The target is a DUF1488 domain-containing protein from Stenotrophomonas.

Target sequence: MSEEWIIQIQGYIRRGDARIAAEVCVSTPESVAGETEYRCRVRLSPFWGREVEIAGMDSQQAEKLATDFAKSIIGDELLEDEAGQRIQW

Starting nanobody, numbered sequentially along the chain: QVQLVESGGGLVQPGGSLRLSCAASGSNIGLSIMGWYRQAPGKQRELVAHIFPRGYTTYADSVKGRFTISRDNAKNTVYLQMNSLKPEDTAVYYCNEQRFEISEDDDIYHNSEISWGQGTQVTVSS

Predicted complex (target, then binder):
Amino acid sequence: MSEEWIIQIQGYIRRGDARIAAEVCVSTPESVAGETEYRCRVRLSPFWGREVEIAGMDSQQAEKLATDFAKSIIGDELLEDEAGQRIQW
Amino acid sequence: QVQLVESGGGLVQPGGSLRLSCAASGSNIGLSIMGWYRQAPGKQRELVAHIFPRGYTTYADSVKGRFTISRDNAKNTVYLQMNSLKPEDTAVYYCNEQRFEISEDDDIYHNSEISWGQGTQVTVSS
């Protein structure tokens, strides 16, 4: 598994008047043999209870697909930092 | 076993439209990342579009505004509506499904499973 993250966000999402802690992490792409798919690990608390691997045909595609997967799960939610400012990612 | 069967390809003039279909069996596409890829002669296979389980869609820059990916979960089928076709869109179009393994262990997720269709030819020629 990669020791590096291309996205590593600790923030909040709004639920009515409350804010819920949220985590968005996407790893750097890794290949098993350098001849096959590249894979990114994706962690999306609290939206997705477990880490998932997302594969692409090359490292750039794996990265994009994993990032797009994260966006698809989070949807229209606005991630905010502790000060309440929007985190763009 | 998962099978993906593409259809709807053909010959069309520049500016024309085609709708590709990908019928899936052996899986529930509503729980998968579904995609369309294409490969032109002498080129590498490239991403065209994806649709995610919750309906989020993404497109390659070269097709934005012209192509639309959609799905019908009741028919277990994903579509690619291709409008304003250009000669550069000539390629074999492949359906792709990336399914997620659901682990019974809290500690470890399994790799996703990937399936490809056999492709359908799209030719855009004057």
């Amino acid at each position: 598994m990669s020791e590096e993250w291309i996205i590593q966000i600790q923030g909040y999402i709004r639920r009515g008047d409350a804010r819920i802690a949220a985590e968005v992490c996407v790893s750097t792409p890794e290949s098993v043999a350098g001849e096959t798919e590249y894979r990114c690990r994706v962690r999306l608390s609290p939206f997705w209870g477990r880490e998932v691997e997302i594969a692409g045909m090359d490292s750039q595609q794996a990265e994009k697909l994993a990032t797009d997967f994260a966006k698809s799960i989070i949807g229209d939610e606005l991630l905010e930092d502790e000060a309440g400012q929007r985190i763009q990612w | 076993q998962v099978q993906l069967v593409e259809s709807g390809g053909g010959l069309v003039q520049p500016g024309g439209s085609l709708r590709l279909s990908c019928a899936a069996s052996g899986s529930n596409i509503g729980l998968s990342i579904m995609g369309w890829y294409r490969q032109a002669p002498g080129k590498q296979r490239e991403l065209v579009a994806h649709i995610f389980p919750r309906g989020y869609t993404t497109y390659a820059d070269s097709v934005k505004g012209r192509f639309t990916i959609s799905r019908d979960n009741a028919k277990n089928t994903v579509y690619l509506q291709m409008n304003s076709l250009k000669p550069e869109d000539t390629a074999v179009y492949y359906c792709n499904e990336q399914r997620f393994e659901i682990s019974e262990d809290d500690d470890i997720y399994h790799n996703s499973e990937i399936s490809w269709g056999q492709g359908t030819q799209v030719t855009v020629s004057s």

All structures and outcomes here are computed predictions, not measurements.

The first design gives the binder tyrosine in place of Phe52 and arginine in place of Ser112. Phe52, in CDR2, rests on the target's helical Leu65, Asp68, Phe69 and Ser72, while Ser112, in CDR3, grazes its Arg39, Glu53 and Ala55. The predicted effect is strongly negative. No reliable complex emerges to show which change is responsible, and the starting nanobody remains the baseline.

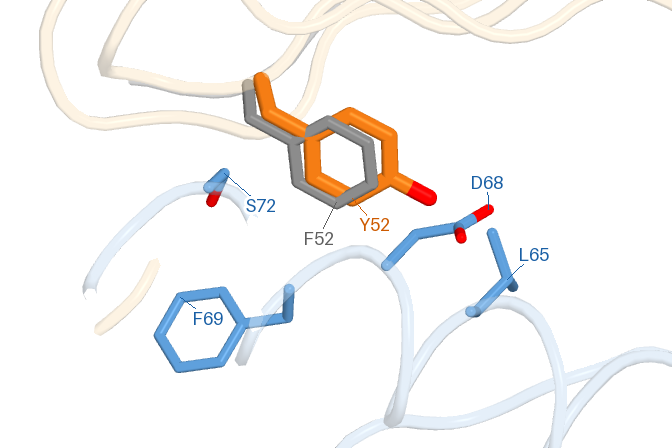
Tyrosine (orange) in place of Phe52 (gray), with target Leu65, Asp68, Phe69 and Ser72 (blue). Each close-up shows one of several predicted models, with close polar atoms joined by dashes; the description keeps to bonds found in a majority of the models.

Next comes phenylalanine in place of both Arg54 and Tyr56 in CDR2. Arg54 touches target Ile73 and hydrogen-bonds to its backbone, and Tyr56 lies against target Asp68 and Ser72. The prediction is essentially unchanged, so the baseline stays. Both new rings preserve the packing, which suggests that the lost hydrogen bond is dispensable or compensated.

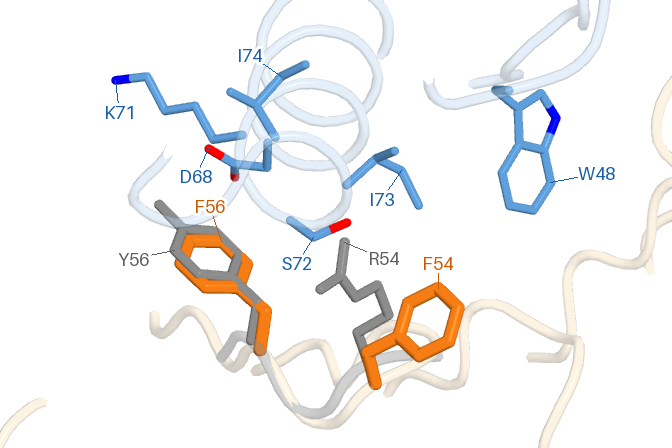
Phenylalanine in place of Arg54 and Tyr56, near target Asp68, Ser72 and Ile73.

Aspartate in place of Ser112 is paired with valine in place of Ile114, another marginal residue, which brushes target Glu37 and Ala55. This design comes out behind in the prediction. Val114 keeps its light touch, Asp112 finds no lasting partner, and binder Tyr56 and Tyr109 lose some packing. Repulsion between Asp112 and target Glu53 may contribute.

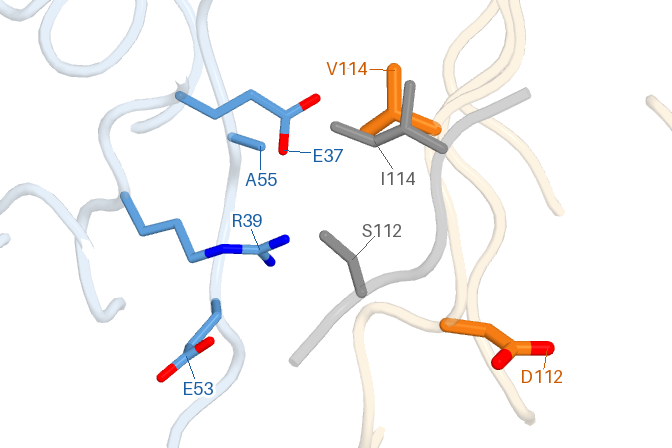
Aspartate in place of Ser112 and valine in place of Ile114, near target Glu37, Arg39, Glu53 and Ala55.

CDR3 now receives histidine in place of Tyr109, which contacts target Glu51 and Val52, and phenylalanine in place of His110, which has no stable partner. The pair is predicted to strengthen binding and joins the baseline. His109 lies against target Glu51 and Glu53, while Phe110 covers target Arg50 and Val52 and pairs its backbone with those of Glu51 and Glu53. Binder Asp107 and Ile108 add backbone hydrogen bonds to target Arg50 and Glu51, respectively. The loop probably benefits from lining up along the target's strand, as in a β-sheet.

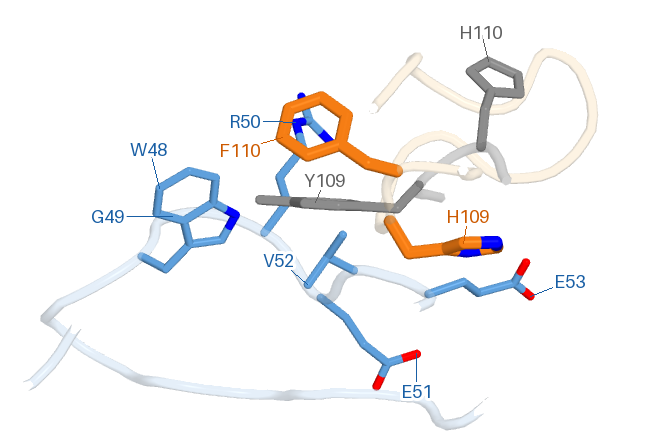
Histidine in place of Tyr109 and phenylalanine in place of His110, along target Trp48 to Glu53.

Arginine in place of Tyr56 comes with asparagine in place of Ile108. The tyrosine sits on target Asp68 and Ser72, and the isoleucine pairs backbones with target Glu51. The predicted effect is positive, and both changes are carried forward. Arg56 keeps the packing and forms a salt bridge with target Asp68, which plausibly outweighs the like charge of neighbouring Lys71. Binder Pro53 gains contact with target Phe69 and a backbone hydrogen bond to Ser72, whereas Asn108 only skims the target.

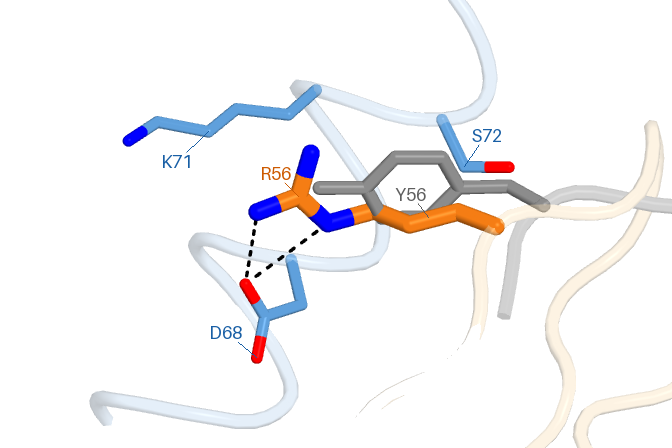
Arginine in place of Tyr56, beside target Asp68, Lys71 and Ser72.

Another design has tyrosine in place of Phe100, which nestles against target Val52, Ile54 and Phe69, and serine in place of the lightly engaged Asn108. It falls far behind in the prediction. Tyr100 trades target Ile54 for Trp48, Ser108 holds no contact, and binder Phe110 loses its backbone bond to target Glu51. A hydroxyl may suit this hydrophobic patch poorly, though the serine could share the blame.

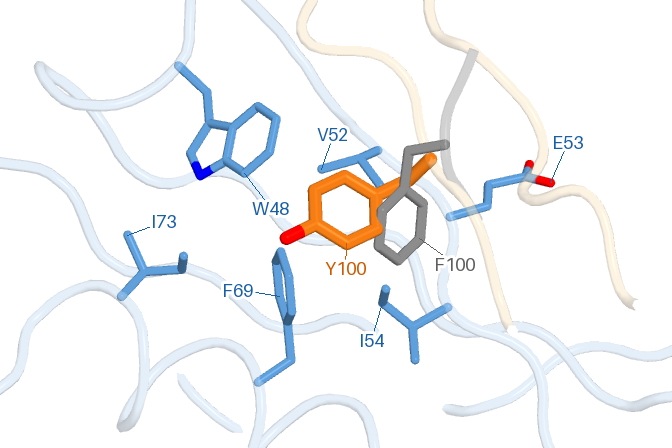
Tyrosine in place of Phe100, among target Trp48, Val52, Ile54 and Phe69.

Consider arginine in place of Phe52 and lysine in place of Gln98. Phe52 covers the target helix, and Gln98 in CDR3 touches target Ala55 and hydrogen-bonds to its backbone. These changes are predicted to weaken binding greatly. The binder cannot be placed with confidence, so the cost of burying two charges is only a possible explanation.

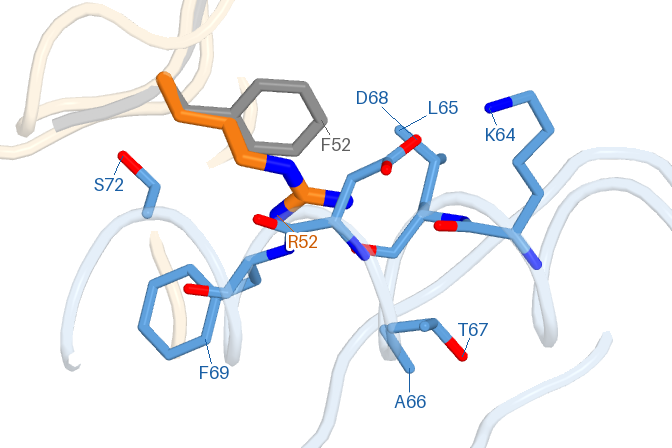
Arginine in place of Phe52, overlaid on the earlier pose beside target Leu65, Asp68, Phe69 and Ser72.

Phenylalanine in place of His50, a CDR2 residue touching target Leu65, accompanies arginine in place of Ser112, on the fringe of target Arg39. The predicted effect is large and negative. Phe50 still reaches Leu65, but Arg112 presses against Arg39, suggesting charge repulsion. Despite some new contacts elsewhere, binder Tyr37 loses its hydrogen bond to target Gln61, and binder Phe52 and Pro53 lose some helix packing.

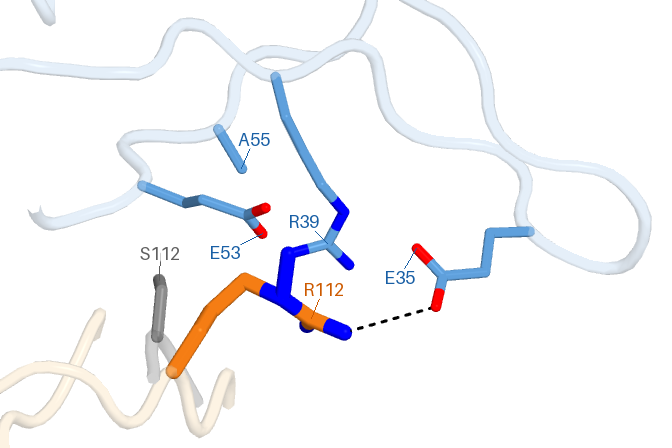
Arginine in place of Ser112, near target Arg39, Glu53 and Ala55.

Isoleucine in place of Arg54 is combined with tyrosine in place of Phe100. The arginine holds target Ile73, and the phenylalanine meets target Val52, Ile54 and Phe69. The design comes out far behind in the prediction, with no dependable binding geometry. Tyr100 has now appeared in two setbacks, which casts suspicion on it without isolating it.

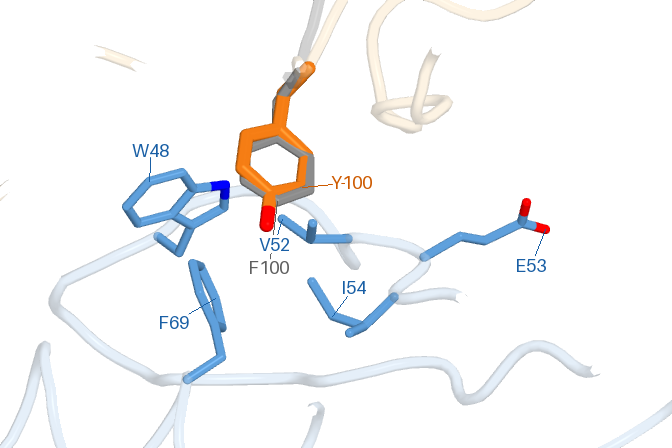
Tyrosine in place of Phe100, with target Trp48, Val52, Ile54 and Phe69.

The next changes are leucine in place of Ile33 and valine in place of Pro53. Ile33, in CDR1, touches target Ile54 and Phe69, while Pro53 meets target Phe69 and Ser72. Binding is predicted to weaken sharply. Neither new residue stays in contact, although the binder's framework gains some packing. Since both remain hydrophobic, shape is probably what matters.

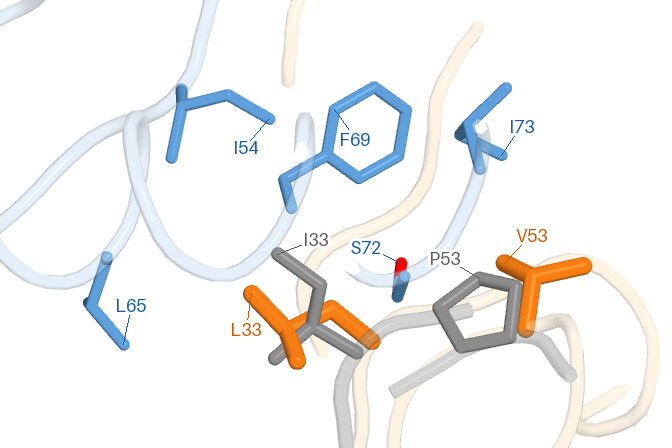
Leucine in place of Ile33 and valine in place of Pro53, near target Ile54, Phe69 and Ser72.

Tyrosine in place of Phe52 returns, now with proline in place of Ser112. The old ring lies on the target helix, and the serine hardly reaches target Arg39, Glu53 and Ala55. This design comes out ahead in the prediction and becomes the baseline. Tyr52 keeps the same partners, while Pro112 settles against all of the serine's neighbours. Binder His109 gains a hydrogen bond to target Glu53, and the backbone of binder Arg56 gains one to target Ser72. Proline may stiffen the loop in a fitting shape, and the result suggests that Arg112 was the first design's problem, although the baseline differed.

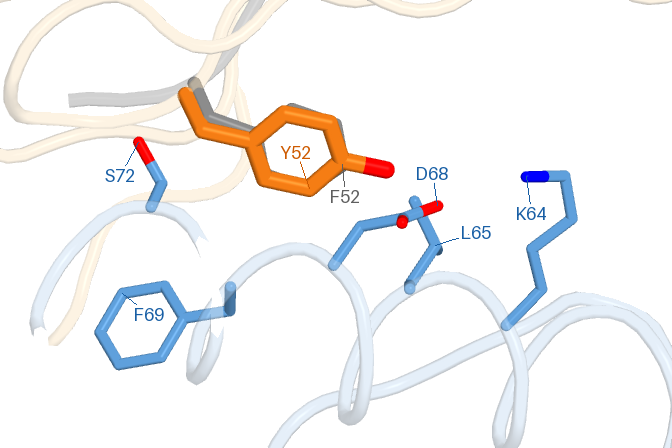
Tyrosine in place of Phe52, against target Leu65, Asp68, Phe69 and Ser72.

Threonine in place of Pro53 is tried with phenylalanine in place of Asp107. The old residues bond through their backbones to target Ser72 and Arg50, respectively, and the proline also touches target Phe69. The predicted effect is heavily negative. With no trustworthy model of the complex, contacts cannot explain why.

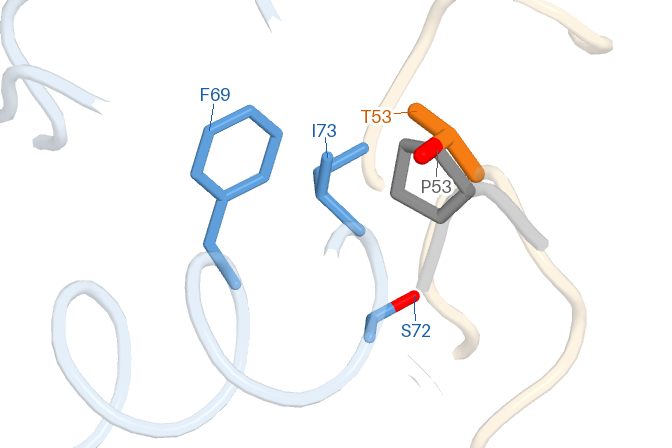
Threonine in place of Pro53, near target Phe69, Ser72 and Ile73.

Take isoleucine in place of His50, which touches target Leu65, and glutamine in place of Pro112, which rests on target Arg39, Glu53 and Ala55. Together they are predicted to weaken binding substantially. Ile50 retains its partner. Gln112 hydrogen-bonds to the backbone of target Glu53 but packs only on that residue, and a backbone bond that binder Asn108 makes to target Glu51 in the baseline disappears. The loop may need proline's rigidity.

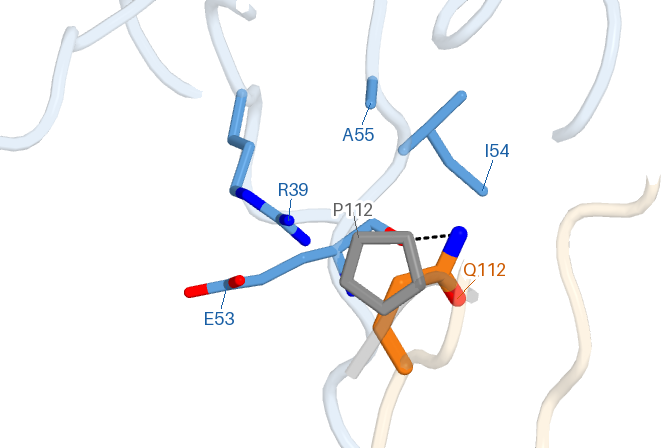
Glutamine in place of Pro112, near target Arg39, Glu53 and Ala55.

Glutamine in place of Pro112 appears again, with phenylalanine in place of Asn108, the backbone partner of target Glu51. The prediction puts this design far behind. Gln112 hydrogen-bonds to target Arg39 and Glu53, but Phe108 makes only glancing contact and binder His109 lets go of Glu53. The new polar bonds apparently cannot make up for lost packing and backbone pairing.

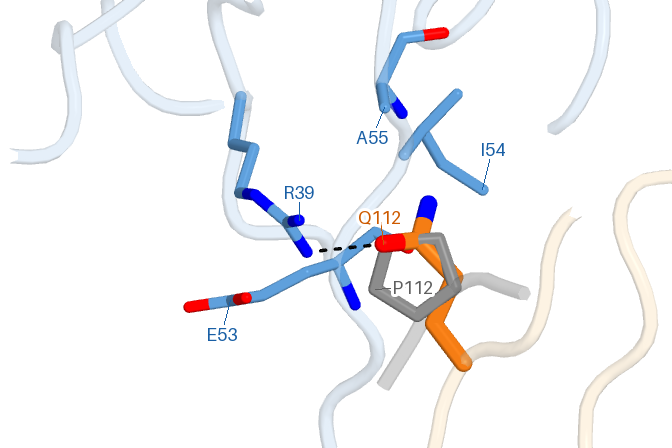
Glutamine in place of Pro112, with target Arg39, Glu53, Ile54 and Ala55.

Now the binder takes tryptophan in place of Arg56, the salt-bridge partner of target Asp68, and valine in place of Phe100 on the hydrophobic patch. A strongly negative effect is predicted. Trp56 packs against the helix without the salt bridge, the smaller Val100 no longer reaches target Val52, and CDR3 loses its backbone bonds to target Glu51. Either change could account for the drop.

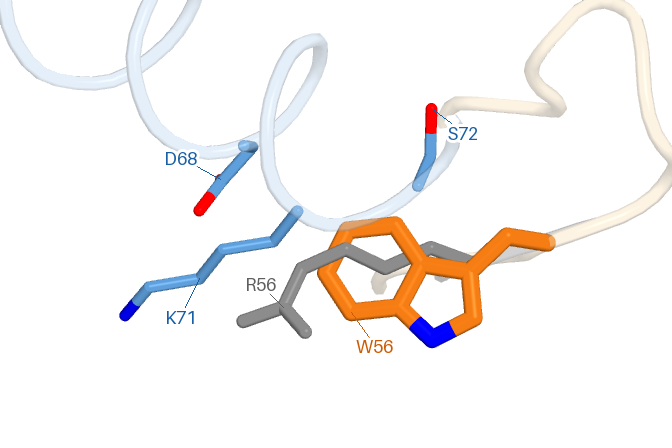
Tryptophan in place of Arg56, beside target Asp68, Lys71 and Ser72.

Serine in place of Asp107 goes with tyrosine in place of Phe110. Both old residues contact target Arg50, and Phe110 also covers target Val52 and pairs with the strand. The design comes out about level in the prediction and is not adopted. These contacts all persist, probably because backbone bonds can survive a side-chain swap and tyrosine preserves the ring.

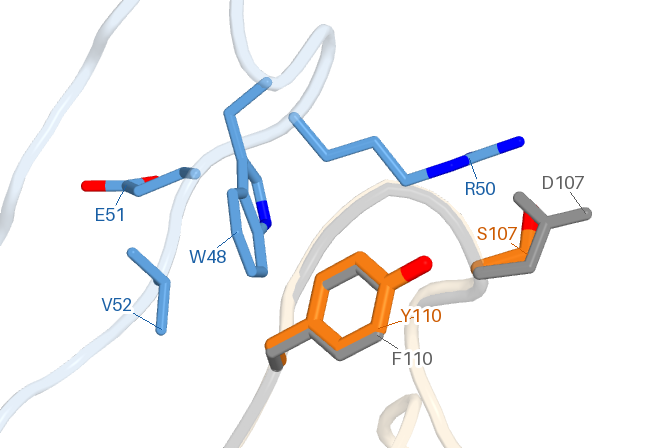
Serine in place of Asp107 and tyrosine in place of Phe110, near target Arg50, Glu51 and Val52.

Phenylalanine in place of both Arg56 and Asp107 alters the partners of target Asp68 and Arg50, respectively. This is predicted to weaken binding greatly. Phe56 touches target Asp68 and Ser72 but offers no charge, and Phe107 has no settled contact. Losing the salt bridge and the bond to Arg50 is a likely cause.

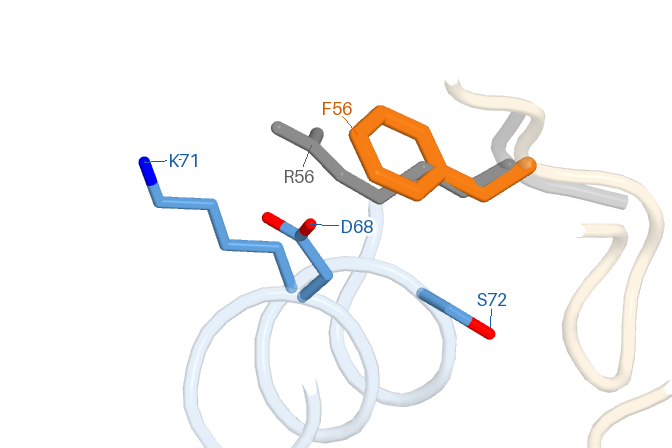
Phenylalanine in place of Arg56, beside target Asp68, Lys71 and Ser72.

Serine in place of Arg56, which bridges to target Asp68, is joined by tyrosine in place of His109, which touches target Glu51 and hydrogen-bonds to Glu53. The design lands far behind in the prediction. No convincing complex is available to explain this, though serine cannot supply a salt bridge.

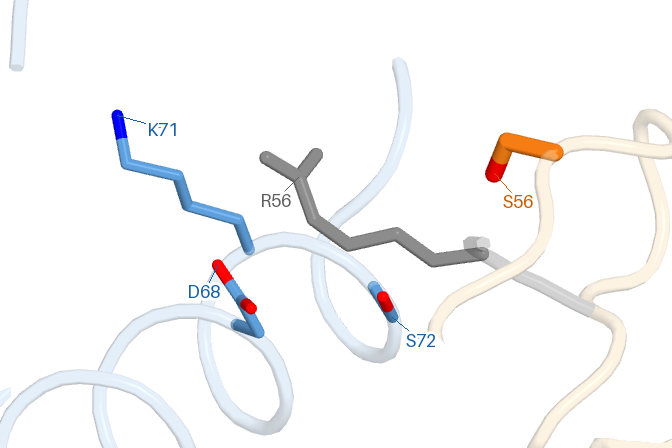
Serine in place of Arg56, beside target Asp68, Lys71 and Ser72.

The best design overall carries Tyr52, Arg56, Asn108, His109, Phe110 and Pro112. It comes out far ahead of the start in the prediction, with a confidently modelled interface.

Its sequence is: QVQLVESGGGLVQPGGSLRLSCAASGSNIGLSIMGWYRQAPGKQRELVAHIYPRGRTTYADSVKGRFTISRDNAKNTVYLQMNSLKPEDTAVYYCNEQRFEISEDDDNHFNPEISWGQGTQVTVSS

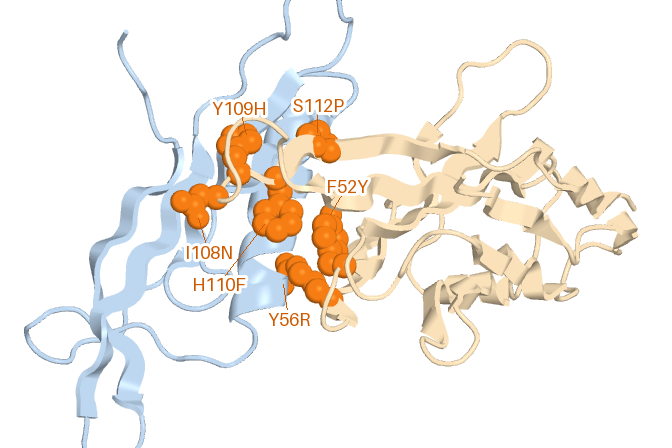
The final complex, with the target pale blue, the binder pale orange and the changed side chains as orange spheres.

The predictions favor a binder that grips both the target's helix and its neighbouring strand. On the helix, they favor an aromatic ring at binder position 52, proline at 53, and arginine at 56 opposite target Asp68. Binder Ile33 and Phe100 cover the hydrophobic patch around target Ile54 and Phe69, with support nearby from binder Tyr37, His50 and Gln98. Along target Glu51 to Ala55, they favor CDR3 backbone pairing, with histidine at binder position 109, phenylalanine or tyrosine at 110, and proline at 112.

Because changes came in pairs, advice on single positions is an inference. The predictions argue against a charged residue or glutamine at binder position 112, tyrosine or valine at 100, phenylalanine at 107, reshaping positions 33 and 53, placing positive charges at 52 and 98, and giving up the salt bridge at 56.